The target is inosine-5'-monophosphate dehydrogenase from Clostridia.

Target sequence: MILARDIMTTDVVVVHPDDRVGDVVQLFVQEGVTSAVVIDKEGKIKGIITDGDIMAAVRQRRPVFVDLFNSLFVLEDNNDLTTKVQFLTPRPVKDIMTRRVIAVGEDASIAEIAGLMTDHKIKQVPVVREGQLIGLVRRHDIVQAVARNAT

Starting antibody Fv, numbered sequentially along each chain: VH: QVQLVQSGGEVKKPGASVKVSCKASGYTFTKHPISWVRQAPGQGLEWMGWIRPQYGDTNYEQKFQGRVTMTTDTSTGTAYMELRSLTSDDTAVYYCAREPELEPLYWLDPVMDVWGQGTTVTVSS VL: DIQLTQSPDSLAVSLGERATINCKSSQSLFLFIYKKNSLAWYQQKPGQPPKLLIYWADTRESGVPDRFSGSGSGTDFTLTISSLQAEDVAVYYCQQYFSDSDTFGGGTKVDIK

Predicted starting complex, target first:
């Protein structure tokens, strides 16, 4: 039986609840990712922050709505990019992250994980041990594991 | 020279407040959090909380919640700790200490690499 | 809260000999995702502020002599002074920064025998 610990990646991009959104955006660019798991000092999952969460936070600020970017600058109808960056950059991750996280234990089967991905329409599932994040199973990790064992 | 220089010792009566200053020099003040730690006579070290000068946010130990206020003046590079409603149990040496510069992915560094000289606060009736 | 228990409370060691200080945590300080322990060691000489020696349980701070080393994982940690010098007479504290509420051990006084 193939388990979460057998296929998970341990190279997980993480951030912390009090990190600033501006720093997270730079981390996403540097690491080439669109999401990070949010953990506290004890390694406990507090949420997930995605580029979608950042975009949603920008949309909630009216009348100065702008698109998010690959840097700290955004464009407004009223053309004050510095003001927009100032509002977004200092916000803590905990204010905009998705708090409900579907995670599994390390002994979860790939069938259980695939079911969770389908049922909740998610592409990746964090793996925990003793309440701490230890890894991440992505959709392609499951596909790879199935391919290796179908021969 | 990275340095933290604290204000002089104080004698206070129960119920009073004390405000200790911590002047930083030799580094970029806003890039490093400041922790406050106290040490009662003959006792060990007790962490009180930290402040990040860049954002002004704080994290206080639960024991001190509601009695402590930590602030900074970034124009002078000075941190302050005010402890209110003093009792004799608050008699201690109070230290400020610098934390390492926070970076994404390296946030979990040990907390205190440079310490001030300490400020003795005596609470007696 | 995480409690740290240091042993022994005091220790007398001859010059040039090994001093060993233990710190035990009430719960694991190991962070699986980082593969590190959130534990530090400090030295405090009489009338002086503490000085950071070791962080992440085993990483020596810049400028700290090679004779200081840290070891251990999970709940059991050790500070070793491989060859005690006169200037090493001090009280040594462990500190956990695993939780939001940092705590220190009670201290171990090291003297020359």

Every structure and outcome here comes from computation, not from measured binding.

Do light-chain F30N and S99G compromise recognition of the target? No, predicted recognition is about the same. N30 keeps the hydrogen bond to target Q132, which uses the backbone and so needs no aromatic ring. G99 loses the backbone bond to target K41 at little apparent cost. The starting design remains the best design so far.

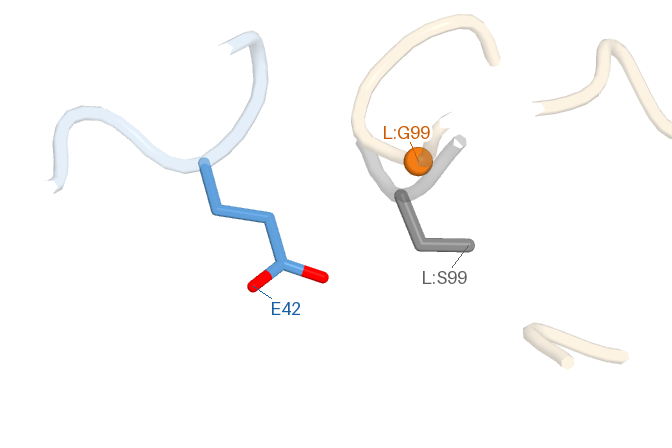
Light-chain S99G near target E42, with the old side chain gray, the new one orange and the target blue. Throughout, dashed lines are the polar contacts of just the one model drawn; the text goes by what most predictions agree on, which may be fewer bonds.

Should we expect light-chain F32W and F98N to boost binding? No, expect a steep decline. F32 lies against target R129, Q132 and I134, and F98 against target E42. Tryptophan may be too bulky, or asparagine may cover too little surface, but the mutant cannot be placed reliably enough to tell.

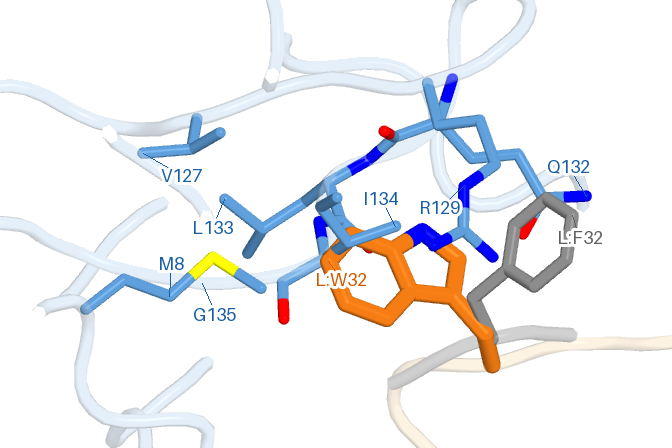
Light-chain F32W, overlaid on the earlier pose, by target R129, Q132 and I134.

Are heavy-chain R52W and light-chain S99K deleterious to binding? Yes, severely so in the prediction. Tryptophan removes a positive charge close to target R20, while lysine adds one where S99 bonds to target K41. Since glycine is tolerated at 99, any harm there plausibly comes from charge or bulk, though the mutant's pose is uncertain.

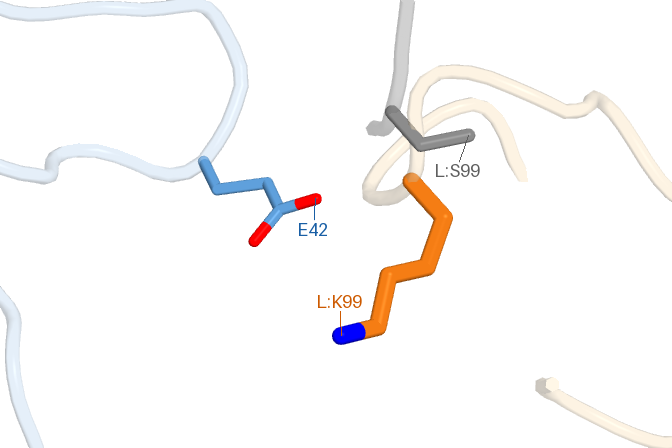
Light-chain S99K near target E42.

What do light-chain F30I and D100S do to binding? They are predicted to impair it, leaving no dependable pose. F30 bonds to target Q132 through its backbone, and D100 only grazes target K41. Branched isoleucine might disturb the loop, or the lost negative charge might matter, but the contacts settle neither possibility.

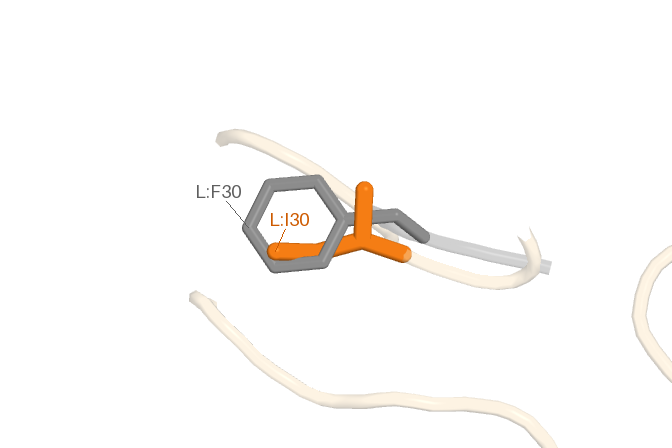
Light-chain F30I, with no target residue near enough to show.

Are heavy-chain D57Y and W107T positive, negative or null for affinity? Strongly negative, by prediction. D57 is only at the edge of target R20, whereas W107 rests against target H16 and K41. Small threonine cannot replace that broad ring, making it the likelier culprit, although the new arrangement is unresolved.

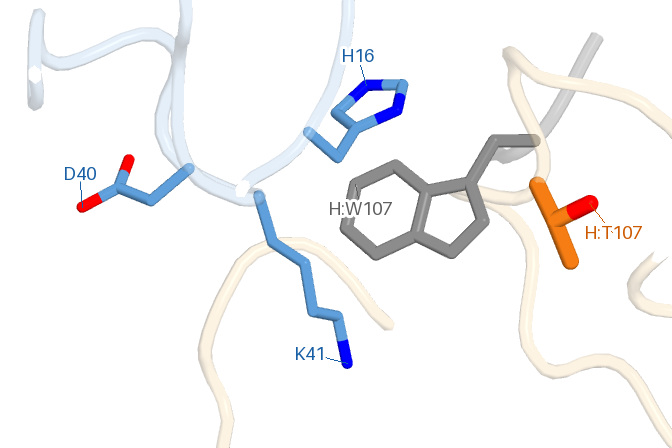
Heavy-chain W107T beside target H16, D40 and K41.

Do light-chain Y97W and D102S affect how the antibody binds? They seem to: modelled binding weakens sharply, and no clear pose emerges. Both original residues hold target K41, Y97 through its backbone and D102 through a salt bridge. Serine cannot supply that charge, and tryptophan may crowd the loop. None of the mutations so far is kept.

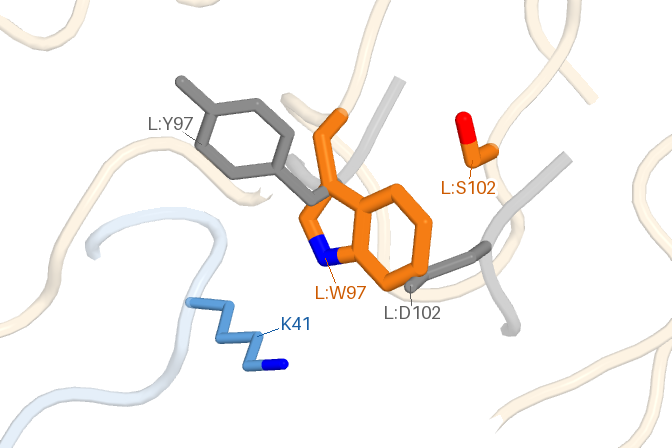
Light-chain Y97W and D102S around target K41.

Do heavy-chain K31D and P110D compromise recognition? No, predicted recognition improves. Neither original residue touches the target steadily, and D31 does not either. D110, however, forms a salt bridge with target K41, and heavy-chain R52 gains one with target D18. Better charge pairing probably explains the gain, and this mutant becomes the best design so far.

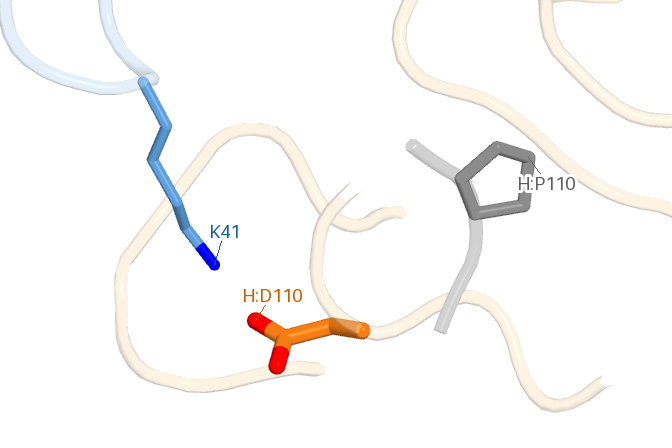
Heavy-chain P110D by target K41, with the old binder overlaid on the new pose.

Should we expect heavy-chain E101R and light-chain Y34K to boost binding? Yes, a boost is predicted, though the contacts do not explain it. Position 101 has no steady partner before or after, and K34 gives up tyrosine's packing on target V14 and hydrogen bond to target H16. Heavy-chain R52 trades its salt bridge with target D18 for a bond to that residue's backbone. Both mutations carry forward.

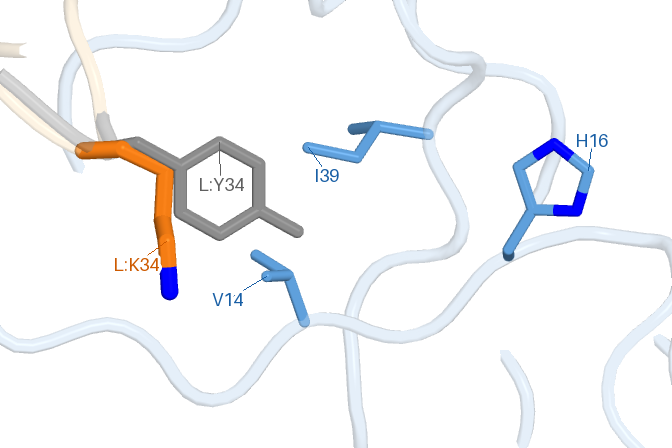
Light-chain Y34K near target V14, H16 and I39.

Are heavy-chain Q54I and D109H deleterious? No, they are predicted to be advantageous. Two previously unengaged positions now meet the target: nonpolar I54 lies against target P90, and the H109 ring against target H16 and K41. Heavy-chain D31 also forms a salt bridge and a backbone bond with target R20, and heavy-chain R52 regains its bridge to target D18. This broader interface plausibly helps, and the mutant is now the best design so far.

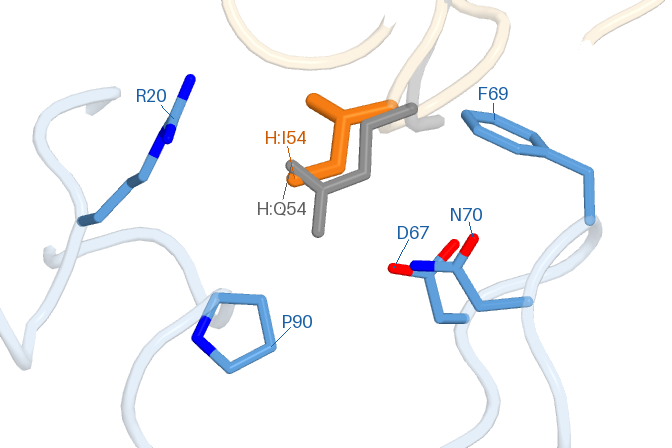
Heavy-chain Q54I near target R20, F69 and P90, with the old binder overlaid on the new pose.

What do light-chain L31D and F98D do to binding? They greatly impair it in the model. L31 brushes the target's K41–G43 loop, and F98 covers target E42. Placing two acids near that glutamate probably brings repulsion as well as lost packing, though no trustworthy pose confirms it.

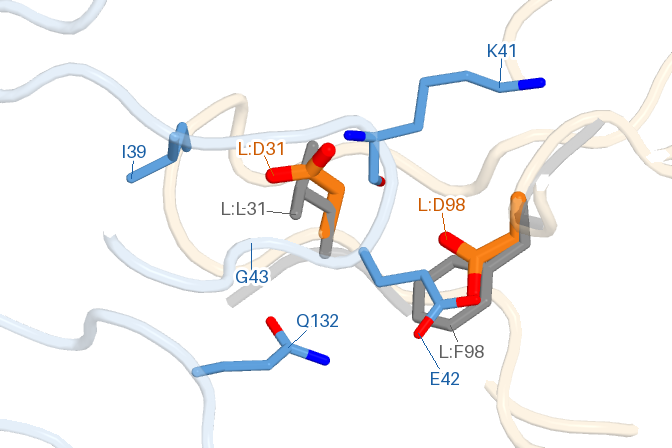
Light-chain L31D and F98D, overlaid on the earlier pose, near target K41, E42 and G43.

How would you rate heavy-chain D110Q with light-chain F98L for affinity? Very negative, according to the prediction. L98 still contacts target E42, but neutral Q110 loses the salt bridge to target K41, and the bridge from light-chain D102 goes too. That points to the charges around K41, without clearing leucine of blame.

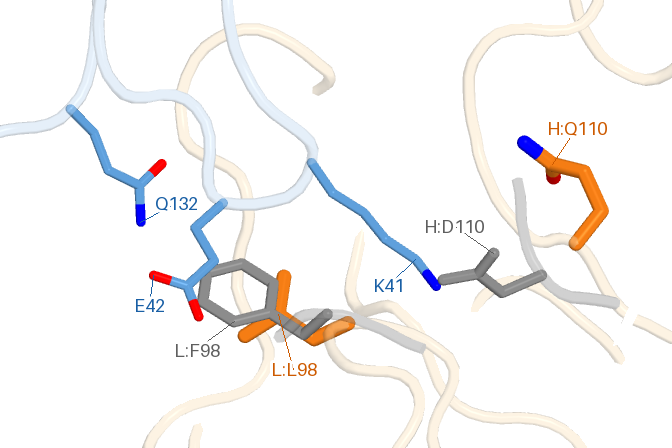
Heavy-chain D110Q and light-chain F98L near target K41, E42 and Q132.

Do heavy-chain Y55F and G56N affect binding? They don't appear to in the model. Without its hydroxyl, F55 loses the hydrogen bond to the backbone of target P90, but it stays against target P92 and adds contact with target D18. Position 56 remains unengaged. The ring seems to suffice, and the best design so far is unchanged.

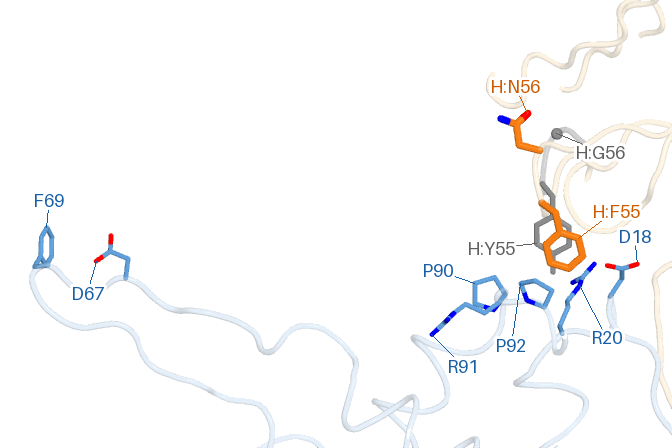
Heavy-chain Y55F and G56N near target D18, P90 and P92.

Do heavy-chain D31K and L102Y compromise recognition? Yes, predicted recognition suffers. Y102 gains a hydrogen bond to target D19, which leucine only skirted. But K31 loses all of aspartate's hold on target R20, as expected of like charges, and heavy-chain Y55 leaves target P90 and P92. These losses apparently outweigh the new bond.

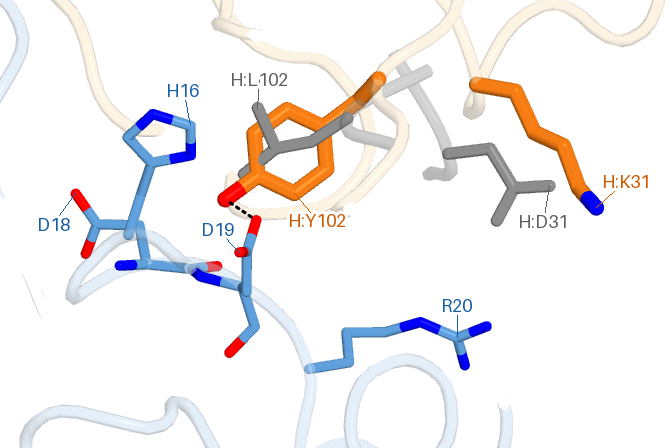
Heavy-chain D31K and L102Y near target D18, D19 and R20.

Should we expect heavy-chain P53L and light-chain F32N to boost binding? No, expect a large decline. N32 hydrogen-bonds to target R129 and Q132 and still touches target I134, but these polar contacts may be a poor substitute for a ring. Position 53 has no steady contact either way, yet losing proline could reshape its loop. Heavy-chain D31 also loses its backbone bond to target R20.

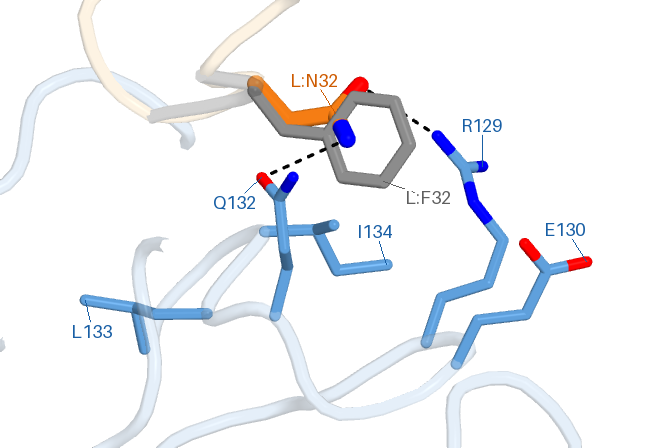
Light-chain F32N among target R129, Q132 and I134.

Are heavy-chain W107M and light-chain D100I deleterious? Yes, the prediction says so. W107 spans target V14, V15, H16 and I39, whereas slender methionine reaches only H16. Position 100 stays peripheral to target K41 and E42. The shrunken hydrophobic contact is the likelier cause, consistent with the threonine mutant.

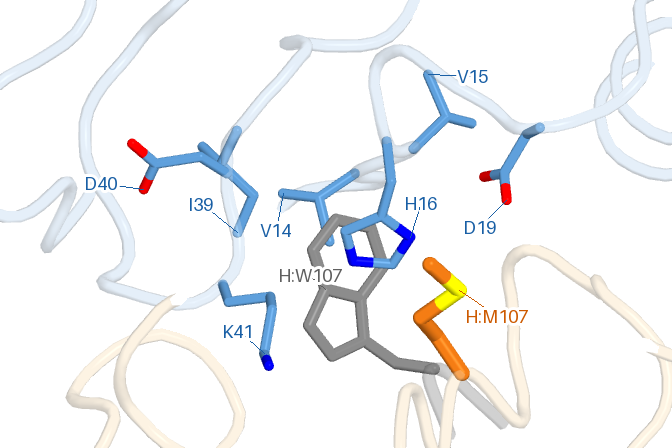
Heavy-chain W107M against target V14, V15, H16 and I39.

What do heavy-chain H32L and light-chain F32D do to binding? They impair predicted binding. Heavy-chain position 32 has no steady contact before or after. Light-chain D32 makes a salt bridge with target R129, but gives up the ring's packing on target R129 and Q132. Heavy-chain P104 also slips from target D19 and D23. The bridge apparently cannot repay the lost packing.

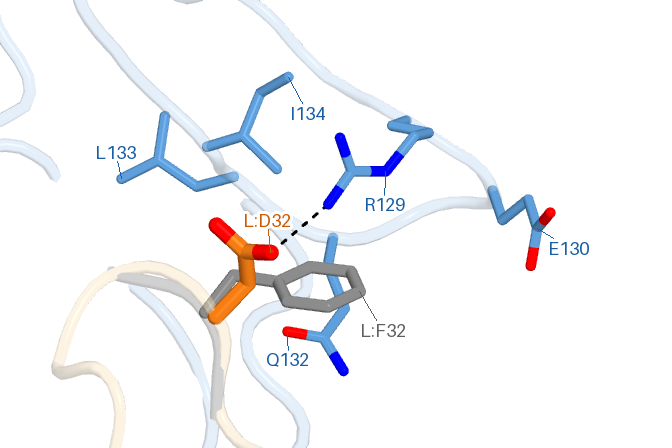
Light-chain F32D beside target R129, Q132 and I134.

Are heavy-chain I54V and D110H positive, negative or null for affinity? Negative, most likely, on the computed result. Shorter valine no longer reaches target P90, and H110 offers target K41 a hydrogen bond in place of a salt bridge. Either loss could account for the decline.

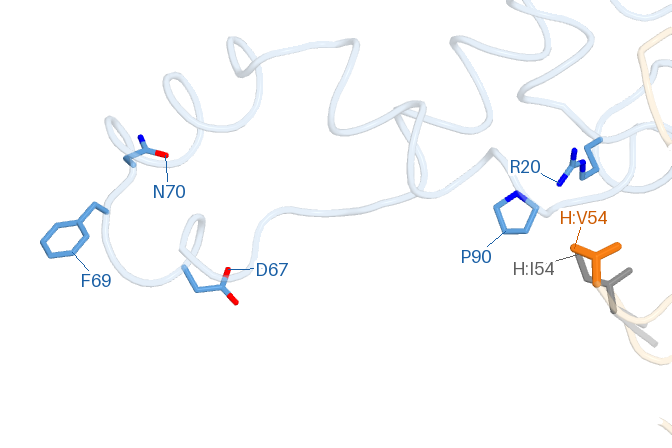
Heavy-chain I54V near target R20, F69 and P90.

The best design overall carries heavy-chain K31D, Q54I, E101R, D109H and P110D with light-chain Y34K. It is predicted to bind far better than the start, with a confidently modelled interface.

Final sequence: VH: QVQLVQSGGEVKKPGASVKVSCKASGYTFTDHPISWVRQAPGQGLEWMGWIRPIYGDTNYEQKFQGRVTMTTDTSTGTAYMELRSLTSDDTAVYYCAREPRLEPLYWLHDVMDVWGQGTTVTVSS VL: DIQLTQSPDSLAVSLGERATINCKSSQSLFLFIKKKNSLAWYQQKPGQPPKLLIYWADTRESGVPDRFSGSGSGTDFTLTISSLQAEDVAVYYCQQYFSDSDTFGGGTKVDIK

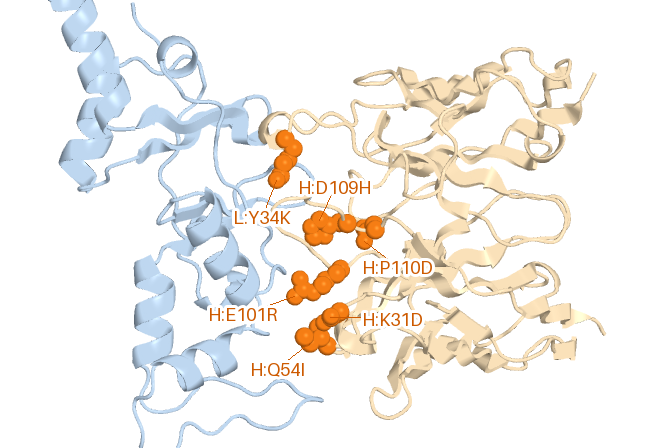
The final complex, with the target pale blue, the binder pale orange and the mutated side chains as orange spheres.

So what does this target want? Because the mutations came in pairs, each preference is an inference. The predictions favor acids at heavy-chain 110 and light-chain 102 for target K41, and at heavy-chain 31 for target R20. Arginines at heavy-chain 52 and 101 pair with target D18 and D23 in the final model.

They also favor well-fitted rings and nonpolar side chains. On the heavy chain, W107 covers target V14–H16 and I39, H109 meets target H16 and K41, I54 and an aromatic at 55 meet target P90 and P92, and P104 and L105 lie on target L27. On the light chain, F32 and I33 cover the target strand around I134, and F98 covers target E42.

The predictions argue against shrinking heavy-chain W107, replacing light-chain F32 with either a larger ring or a polar residue, removing the acids around target K41, and placing like charges against target R20 or E42. A new hydrogen bond or salt bridge does not appear to be worth the loss of established packing.